# Fitting an antibody to a strand-and-loop surface of Cas1

How does an antibody grip a surface where a tyrosine ring and a proline sit among lysines and polar amides? The rings invite close hydrophobic packing, while their neighbors need partners to replace any water they lose. This is our problem on the CRISPR-associated endonuclease Cas1 from Bacteroidota.

The target sequence, possibly a single domain: MIKRTLFFGNPAYLSTKNEQIVISYPNKEQETKTVAIEDIGVIVLENQQITITNGLLEKLTNNNVALINCDQYHLPIGLLMPLNGHTEQSERFKNQINASVPLKKKLMATNH

The starting antibody Fv: VH: EVQLVESGGVLVKPGGSLKLSCAASGFTFDDYWMSWVRQTPEKRLEWVATINDDGSSIYYTDDVKGRFTVSRDNARNNLFLQMSHLRSEDTGIYYCSRGYPILPPDFWGRGTTLTVSS VL: DIQMTQSPTSLSVSVGETVTITCRISENGYNYVAWYQQKEGKSPQLLVYAASKLEDGVPSRFSGSGSGTQYSLKINSLQSEDFGNYYCQHYHVGYLTFGGGTKVEIK

Backbone model:
């Protein structure tokens, strides 16, 4: 099953209702949107003005959704993972962190 | 048509208690965060409390913590502010307002006047 | 604790003049700043949100600007119906903070 990656590049308030991500915008002309959490594999928080509730973090963690936050230059710098994962997941996380620093710079250089 | 109608403001002695109500109509009440804001006799606006759409998150200004409780009844489209240990500094016009998490209040009621005086 | 300092406290101006009201926030506001007008005996009315976005139905002579710790409301060619009190407001998820207000009177 292919799961979606959601990129949040603009300011937003992220919360949860009825097993959905609820996306609220700081512009009155943008309607609130929802996405089923079961359809999501990865969430990327690229904007400094994103707020996310701890209730949504819990739902994402319980559904094995990877959450990645970025710095002010839009480089990935953090990953939220479940604490009760396998030992192998813990090692994959460690290996991903060690490999991702050069990749972040490469991806930034090609996004134009 | 959006309406917010506050009620319950009266003259109360210091140390007293009072419950304010705000009746909402003309919009989907349980989609909005609601706030209480008061206006002092000197015309300053002071935020009092905010409650999110389902009541799971509640925020208070520091000087009302432990004395005021905000609540909502989404089935009846009502917002409440229960106040106790009232002080003269609580005197003012109390407005309810509707908002969103990252949008400011865009509609305010007409207010209800609370006077705390001997 | 966020503190907002609004200036001037009052203005006495003539119809047709341009008015600027400023609001300083004790820390970065991230453009989550609104401006309200309150006429005598009425509740506050939203004019501007997100520092510079004009609320629907608000005349184009009103404009907001600013970033960081400093924000402004400008009224070009002030009309007789524009006198009253003006307030800046910072909003952060659940928390609201108001400036002290500016009374705009017709000279």
């Amino acid at each position: 099953m292919i799961k979606r990656t959601l990129f949040f590049g603009n300011p937003a308030y992220l919360s949860t209702k009825n097993e959905q991500i609820v996306i609220s915008y700081p512009n009155k002309e943008q309607e609130t949107k929802t996405v089923a959490i079961e359809d999501i594999g990865v969430i990327v928080l690229e904007n400094q003005q994103i707020t996310i509730t701890n209730g949504l973090l819990e739902k994402l963690t319980n559904n094995n959704v990877a959450l990645i936050n970025c710095d002010q230059y839009h480089l990935p710098i953090g990953l939220l993972m479940p604490l009760n994962g396998h030992t192998e997941q813990s090692e994959r996380f460690k290996n991903q962190i060690n490999a991702s620093v050069p990749l972040k710079k490469k991806l930034m250089a090609t996004n134009h | 048509e959006v309406q917010l109608v506050e009620s319950g403001g009266v003259l109360v002695k210091p140390g007293g208690s009072l419950k304010l109500s705000c009746a909402a109509s003309g919009f989907t009440f349980d989609d909005y965060w609601m706030s209480w804001v008061r206006q002092t006799p000197e015309k300053r606006l002071e935020w009092v409390a905010t409650i999110n759409d389902d009541g799971s998150s509640i925020y208070y200004t520091d000087d009302v913590k432990g004395r005021f409780t905000v609540s909502r009844d989404n089935a009846r489209n009502n917002l409440f502010l229960q106040m106790s240990h009232l002080r003269s500094e609580d005197t003012g016009i109390y407005y309810c307002s509707r908002g969103y998490p990252i949008l400011p209040p865009d509609f305010w009621g007409r207010g209800t006047t609370l006077t705390v005086s001997s | 604790d966020i503190q907002m300092t609004q200036s001037p406290t009052s203005l006495s101006v003539s119809v047709g003049e341009t008015v600027t009201i400023t609001c300083r926030i004790s820390e970065n506001g991230y453009n989550y700043v609104a401006w309200y007008q309150q006429k005598e005996g009425k509740s506050p009315q939203l004019l501007v949100y997100a520092a510079s976005k004009l609320e629907d139905g608000v005349p184009s002579r009103f404009s907001g600007s600013g970033s960081g710790t400093q924000y402004s409301l400008k009224i070009n060619s002030l009309q007789s119906e524009d006198f009253g009190n003006y307030y800046c407001q910072h909003y952060h998820v659940g928390y609201l903070t108001f400036g002290g207000g500016t009374k705009v009177e017709i000279k």

Nothing here is measured: the complexes are predicted, and each effect on binding is judged from the computed interface. Numbering is sequential along each chain. Antibody residues are labeled heavy-chain or light-chain, and unlabeled residues belong to Cas1. Each design is made from the best so far, the template, and compared with it.

## Design 1

We begin with heavy-chain W33L and L103N and light-chain Y32G and E55T. The tryptophan rests on Tyr13, the leucine covers Pro26 and Lys28, the tyrosine grazes Pro11, Pro26 and Gln49, and the glutamate pairs with Lys28.

The calculation strongly disfavors this set and finds no reliable pose. Giving up hydrophobic surface and a salt bridge together probably costs too much.

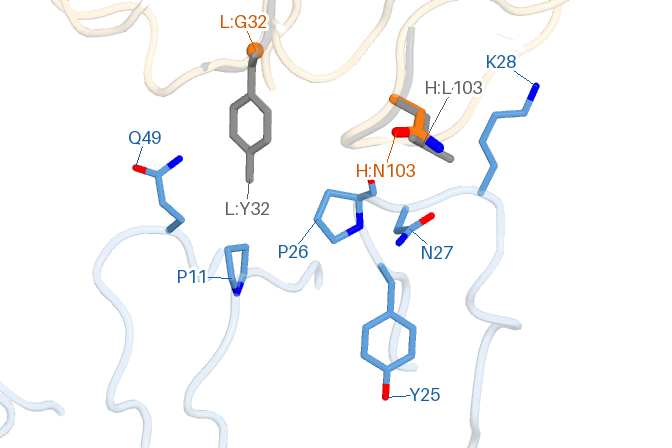
Heavy-chain L103N and light-chain Y32G are overlaid on the template's pose near Pro26 and Lys28, with old side chains gray, new ones orange and target residues blue. Each close-up shows one of several predicted models, with close polar atoms joined by dashes; the text goes by what most predictions agree on, which may be fewer bonds.

## Design 2

Light-chain Y30Q replaces a tyrosine that lies against Gln49 and hydrogen-bonds to it through the backbone.

The mutation is predicted to be harmless but no improvement, so the template stays. Glutamine keeps both contacts, suggesting that the ring is dispensable.

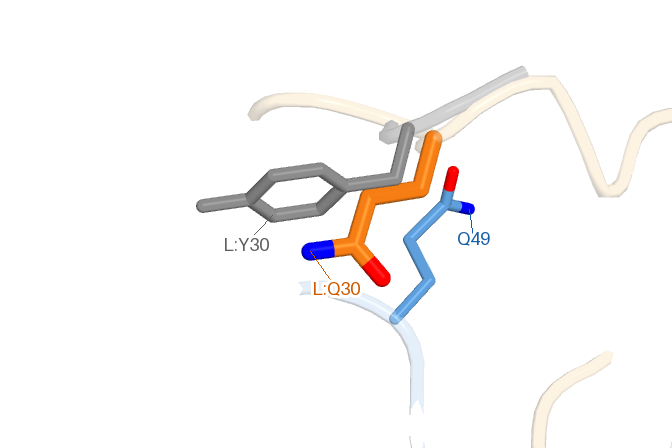
Light-chain Y30Q appears beside Gln49.

## Design 3

Now take heavy-chain P101F, L103E and D106E with light-chain Y49W. The proline touches Tyr13. The other three surround Lys28, the aspartate forming a salt bridge.

A large predicted loss follows, with no dependable pose. Extra negative charge near a lysine may not compensate for disturbed packing.

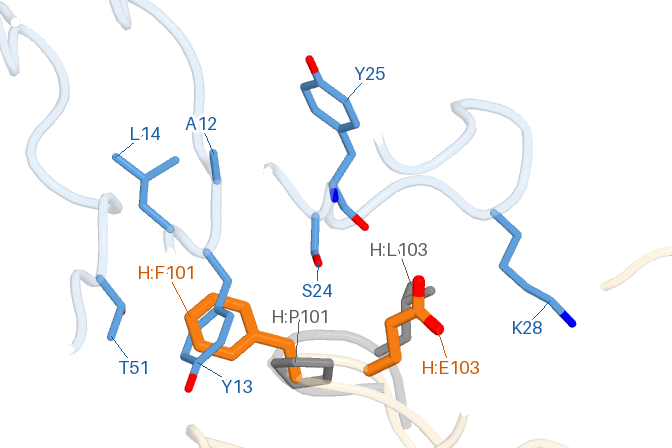
Heavy-chain L103E and P101F are overlaid on the template's pose near Tyr13 and Lys28.

## Design 4

Heavy-chain I102W and L103F join light-chain Y32H and K53Y. The isoleucine nestles among Ala12, Tyr13, Tyr25 and Pro26, and the leucine spans Pro26 and Lys28. The light-chain pair only brush Cas1.

This combination is predicted to destabilize the complex. The antibody shifts, placing the tryptophan against Tyr13, Thr51 and Thr53. Although the histidine hydrogen-bonds to Tyr13, heavy-chain Trp33 and Pro101 lose that ring. Tryptophan may simply be too large for the isoleucine's niche.

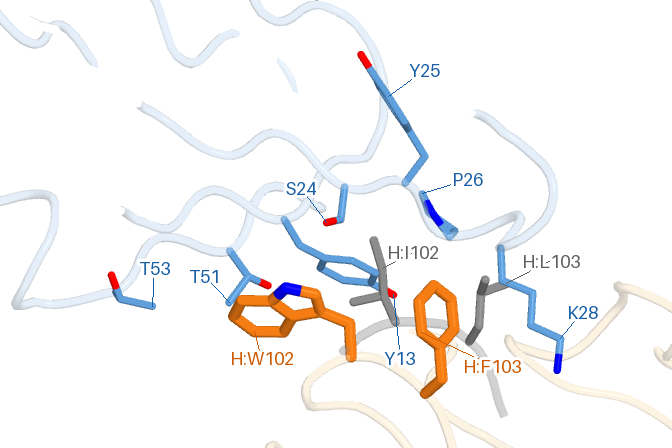
Heavy-chain I102W and L103F are shown with Tyr13, Pro26, Lys28, Thr51 and Thr53.

## Design 5

Heavy-chain I102L alters the same niche, alongside light-chain Y30N and V93I. The tyrosine contacts Gln49, and the valine meets Tyr13 and Thr51.

The calculation favors this design, and it becomes the template. Leucine keeps the niche's partners, the new isoleucine rests on Tyr13, and asparagine only grazes Gln49. Elsewhere, heavy-chain Tyr100 gains contact with Ser24 and a hydrogen bond to Thr32. Leucine's different branching may seat the loop better, but we cannot credit any one mutation.

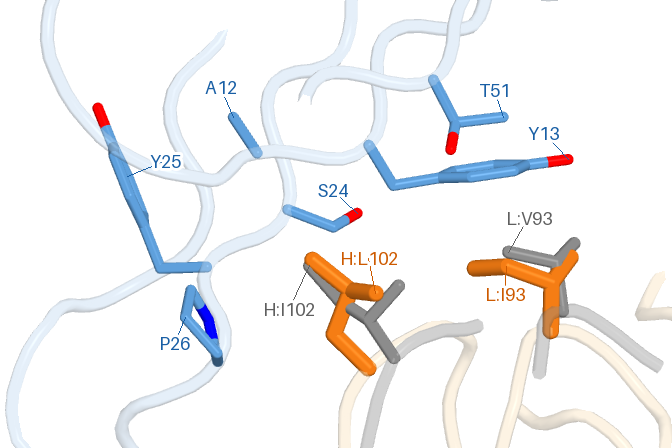
Heavy-chain I102L and light-chain V93I appear with Ala12, Tyr13, Tyr25, Pro26 and Thr51.

## Design 6

Heavy-chain Y100G removes the side chain that now reaches Ser24 and Thr32.

The mutation is predicted to stabilize the complex, and we carry it forward. Glycine makes no lasting contact and heavy-chain Leu103 leaves Asn27, but light-chain Tyr49 gains a hydrogen bond to that asparagine. Perhaps glycine lets CDR-H3 relax. A side chain can make contacts without earning its place.

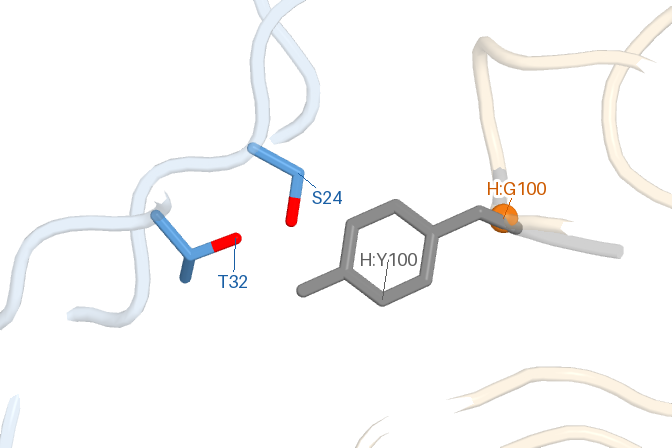
Heavy-chain Y100G is shown with Ser24 and Thr32.

## Design 7

Next come heavy-chain D53Y and L102I with light-chain Y49W and I93Q. The aspartate pairs with Lys17, the leucine fills the niche, the tyrosine hydrogen-bonds to Asn27 and the Lys28 backbone, and the isoleucine touches Tyr13.

Together they are predicted to be very harmful, and no trustworthy pose emerges. Losing both the charge and the tyrosine hydroxyl is a plausible cause.

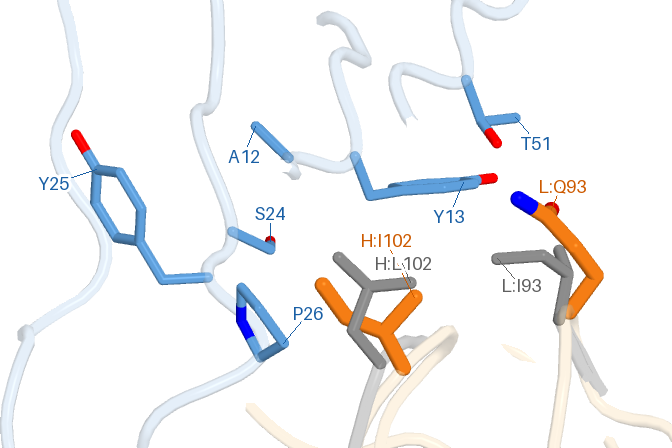
Heavy-chain L102I and light-chain I93Q are overlaid on the template's pose near Tyr13, Pro26 and Thr51.

## Design 8

Heavy-chain L103G takes away the leucine lying across Pro26 and Lys28.

The result is a predicted loss. Glycine holds neither residue, and heavy-chain Asp106 stops packing against Lys28. The leucine probably shelters the proline ring and the lysine's hydrocarbon stem, helping to position that flexible side chain.

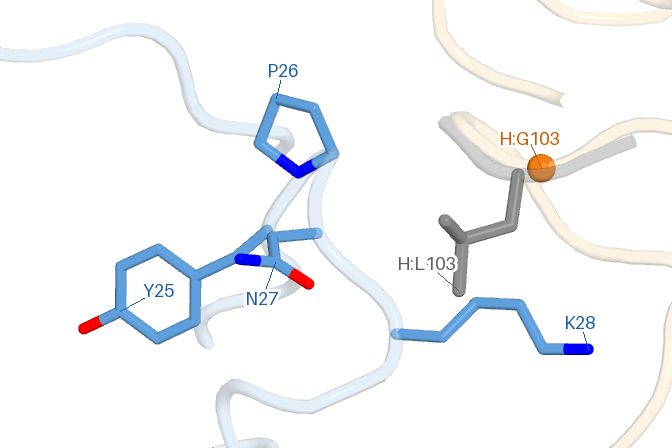
Heavy-chain L103G appears beside Tyr25, Pro26, Asn27 and Lys28.

## Design 9

Consider heavy-chain W33S, D53A, P101H and L102I. The tryptophan, proline and leucine all contact Tyr13, while the aspartate bridges to Lys17.

The design is heavily disfavored by the calculation, which cannot place the antibody reliably. Likely the nonpolar enclosure around Tyr13 suffers, and the missing charge may add to that.

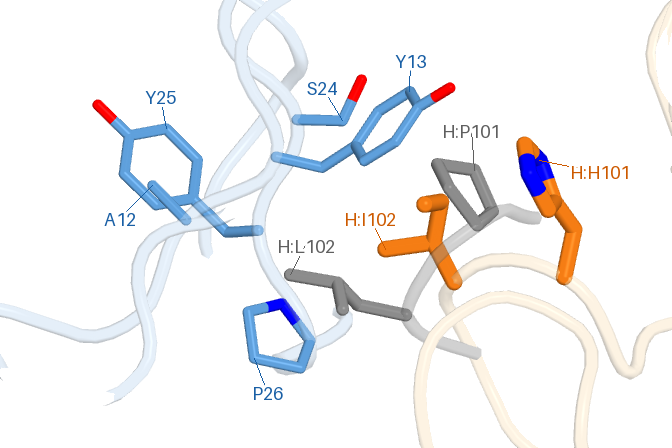
Heavy-chain L102I and P101H are shown with Ala12, Tyr13, Tyr25 and Pro26.

## Design 10

Heavy-chain L102M and L103G change both leucines around Pro26. Light-chain N30W and K53S replace residues touching Gln49 and Asn27, respectively.

We see a large predicted loss. Methionine adds Pro11 and Ser24 to the niche contacts, and tryptophan keeps Gln49. But glycine and serine disengage, and light-chain Tyr49 loses its hydrogen bonds. A wider reach apparently cannot repay a looser hold on Asn27 and Lys28.

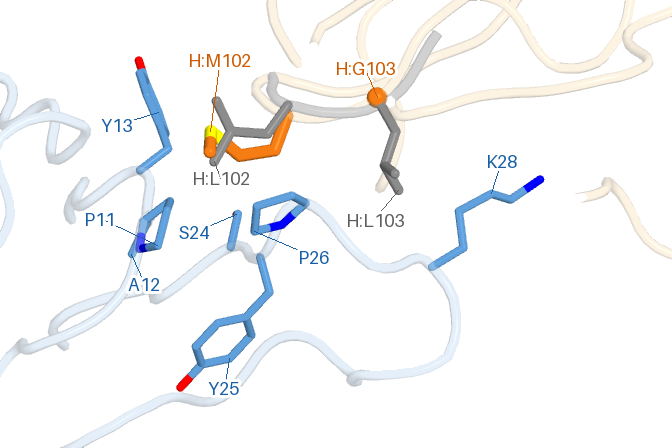
Heavy-chain L102M and L103G appear with Pro11, Tyr13, Ser24, Pro26 and Lys28.

## Design 11

Light-chain G29A, S52D, H92F and Y95K all replace residues with no persistent contact to Cas1.

The set is predicted to be helpful and gives us a new template. Phenylalanine just brushes Thr51, and the others still make no lasting contact. The contacts do not explain this gain.

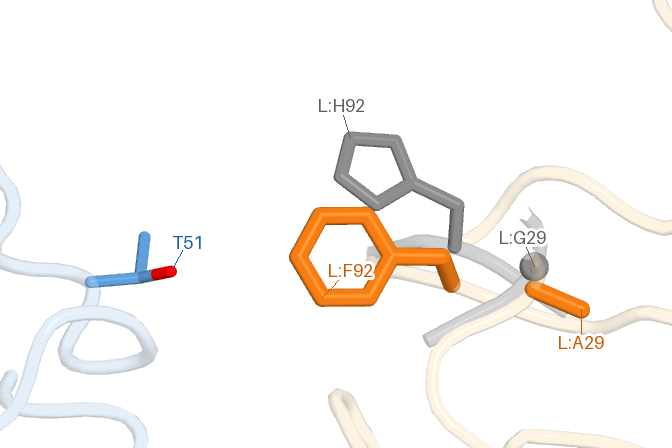
Light-chain H92F and G29A are shown with Thr51.

## Design 12

Here heavy-chain Y32L accompanies heavy-chain L102M and L103G. The tyrosine has no regular partner, the first leucine occupies the niche, and the second now spans Pro26, Asn27 and Lys28.

The trio is predicted to destabilize the complex greatly. Methionine adds Ser24, while neither other new residue engages Cas1. The glycine, disfavored on its own, probably accounts for part of the loss.

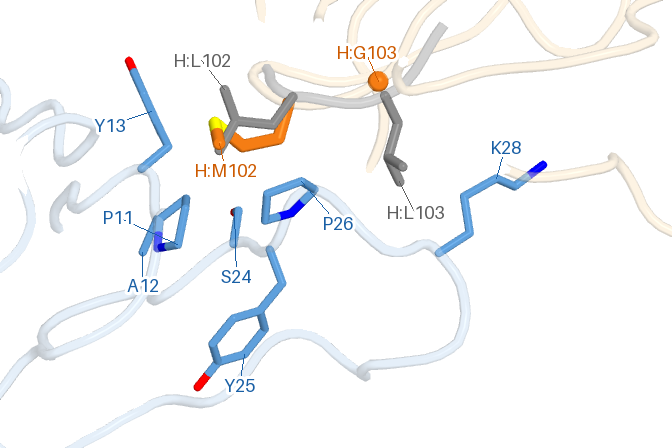
Heavy-chain L102M and L103G are drawn with Tyr13, Ser24, Pro26 and Lys28.

## Design 13

Heavy-chain L102W and D106Q change the niche leucine and a salt-bridge partner of Lys28. Light-chain N30Y and F92S change residues that touch Gln49 and graze Thr51.

The predicted loss is large, and the pose is uncertain. Crowding the niche while removing a charge is a reasonable explanation.

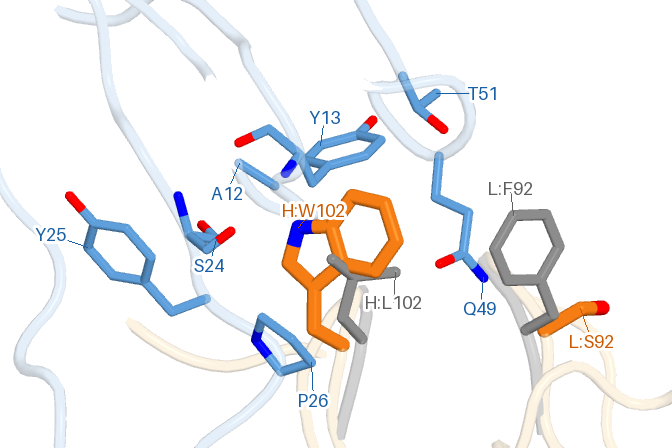
Heavy-chain L102W and light-chain F92S are overlaid on the template's pose near Tyr13, Pro26 and Thr51.

## Design 14

We turn to heavy-chain D106F with light-chain Y49K, A50I and F92Y. The aspartate and tyrosine both hold Lys28, while the alanine skims Pro26 and the phenylalanine skims Thr51.

The calculation strongly disfavors the result. Isoleucine reaches Pro26 and Asn27, and Lys17 trades heavy-chain Asp53 for heavy-chain Asp30. At Lys28, the new phenylalanine packs without a salt bridge, and the new lysine hardly makes contact. Removing an acid and adding a base probably makes these surroundings inhospitable to a positive charge.

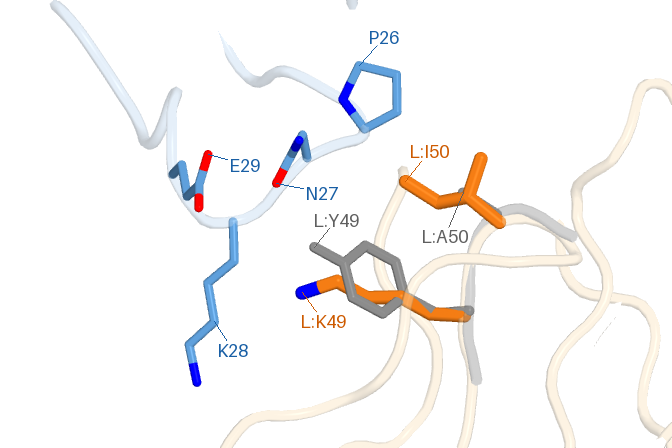
Light-chain Y49K and A50I appear with Pro26, Asn27, Lys28 and Glu29.

## Design 15

Heavy-chain W33F and P101L alter two neighbors of Tyr13. Light-chain Y32L and Y49E replace one tyrosine resting on Pro26 and another hydrogen-bonded to Asn27 and the Lys28 backbone.

These mutations are predicted to be severely harmful, leaving no convincing pose. The fit may depend on ring shapes that hydrophobicity or charge alone cannot replace.

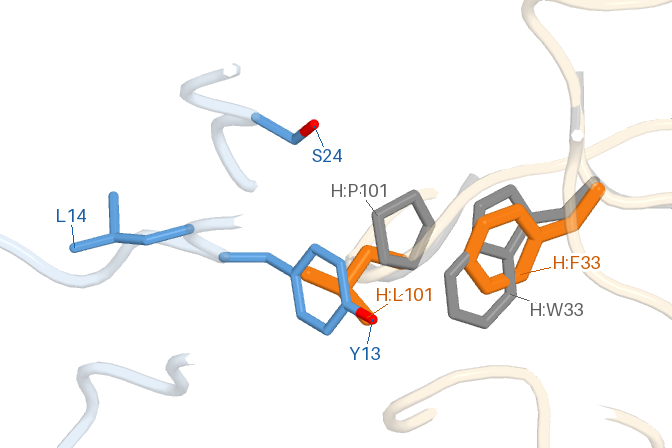
Heavy-chain P101L and W33F are overlaid on the template's pose near Tyr13, Leu14 and Ser24.

## Design 16

Heavy-chain P101V, L103I and D106T come with light-chain F92Y. The proline meets Tyr13 and Ser24, the leucine runs from Pro26 to Lys28, the aspartate pairs with Lys28, and the phenylalanine grazes Thr51.

A large predicted loss results, without a well-defined pose. Three beta-branched residues may distort CDR-H3, and threonine cannot supply the salt bridge.

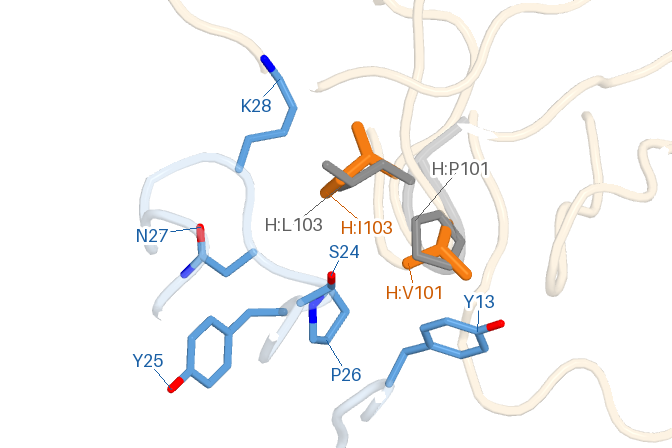
Heavy-chain L103I and P101V are shown with Tyr13, Ser24, Pro26 and Lys28.

## What this surface asks of a binder

The best overall is design 11: VH: EVQLVESGGVLVKPGGSLKLSCAASGFTFDDYWMSWVRQTPEKRLEWVATINDDGSSIYYTDDVKGRFTVSRDNARNNLFLQMSHLRSEDTGIYYCSRGGPLLPPDFWGRGTTLTVSS VL: DIQMTQSPTSLSVSVGETVTITCRISENANNYVAWYQQKEGKSPQLLVYAADKLEDGVPSRFSGSGSGTQYSLKINSLQSEDFGNYYCQHYFIGKLTFGGGTKVEIK

It carries heavy-chain Y100G and I102L and light-chain G29A, Y30N, S52D, H92F, V93I and Y95K. The calculation strongly favors it over the start, although confidence in its predicted interface is only moderate.

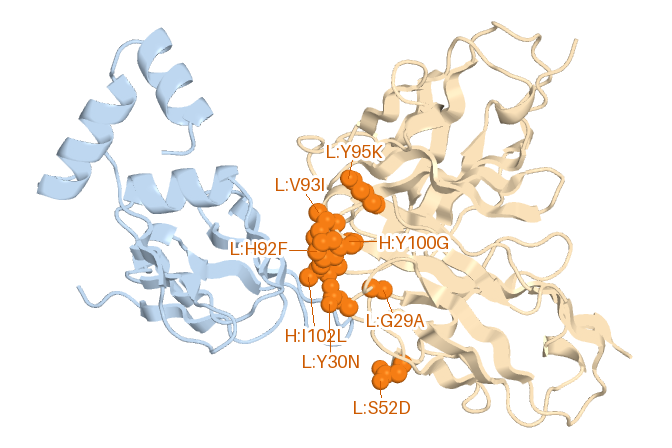
The whole final complex shows Cas1 in pale blue and the antibody in pale orange, with side chains that differ from the start as orange spheres.

Around Tyr13, the predictions favor a fitted nonpolar enclosure made of heavy-chain Trp33, Pro101 and Leu102 and light-chain Ile93, with glycine at heavy-chain position 100. Along Pro26 to Lys28, they favor packing by heavy-chain Leu103 and light-chain Tyr32, and hydrogen bonds from light-chain Tyr49. The target's lysines are met by acids: heavy-chain Asp53 for Lys17, and heavy-chain Asp106 and light-chain Glu55 for Lys28. Light-chain position 30 seems more forgiving.

The predictions argue against glycine at heavy-chain position 103, tryptophan at heavy-chain position 102, and stripping away those acids or rings. Only heavy-chain positions 100 and 103 and light-chain position 30 are tested alone, so the remaining preferences are inferred from contacts and grouped mutations.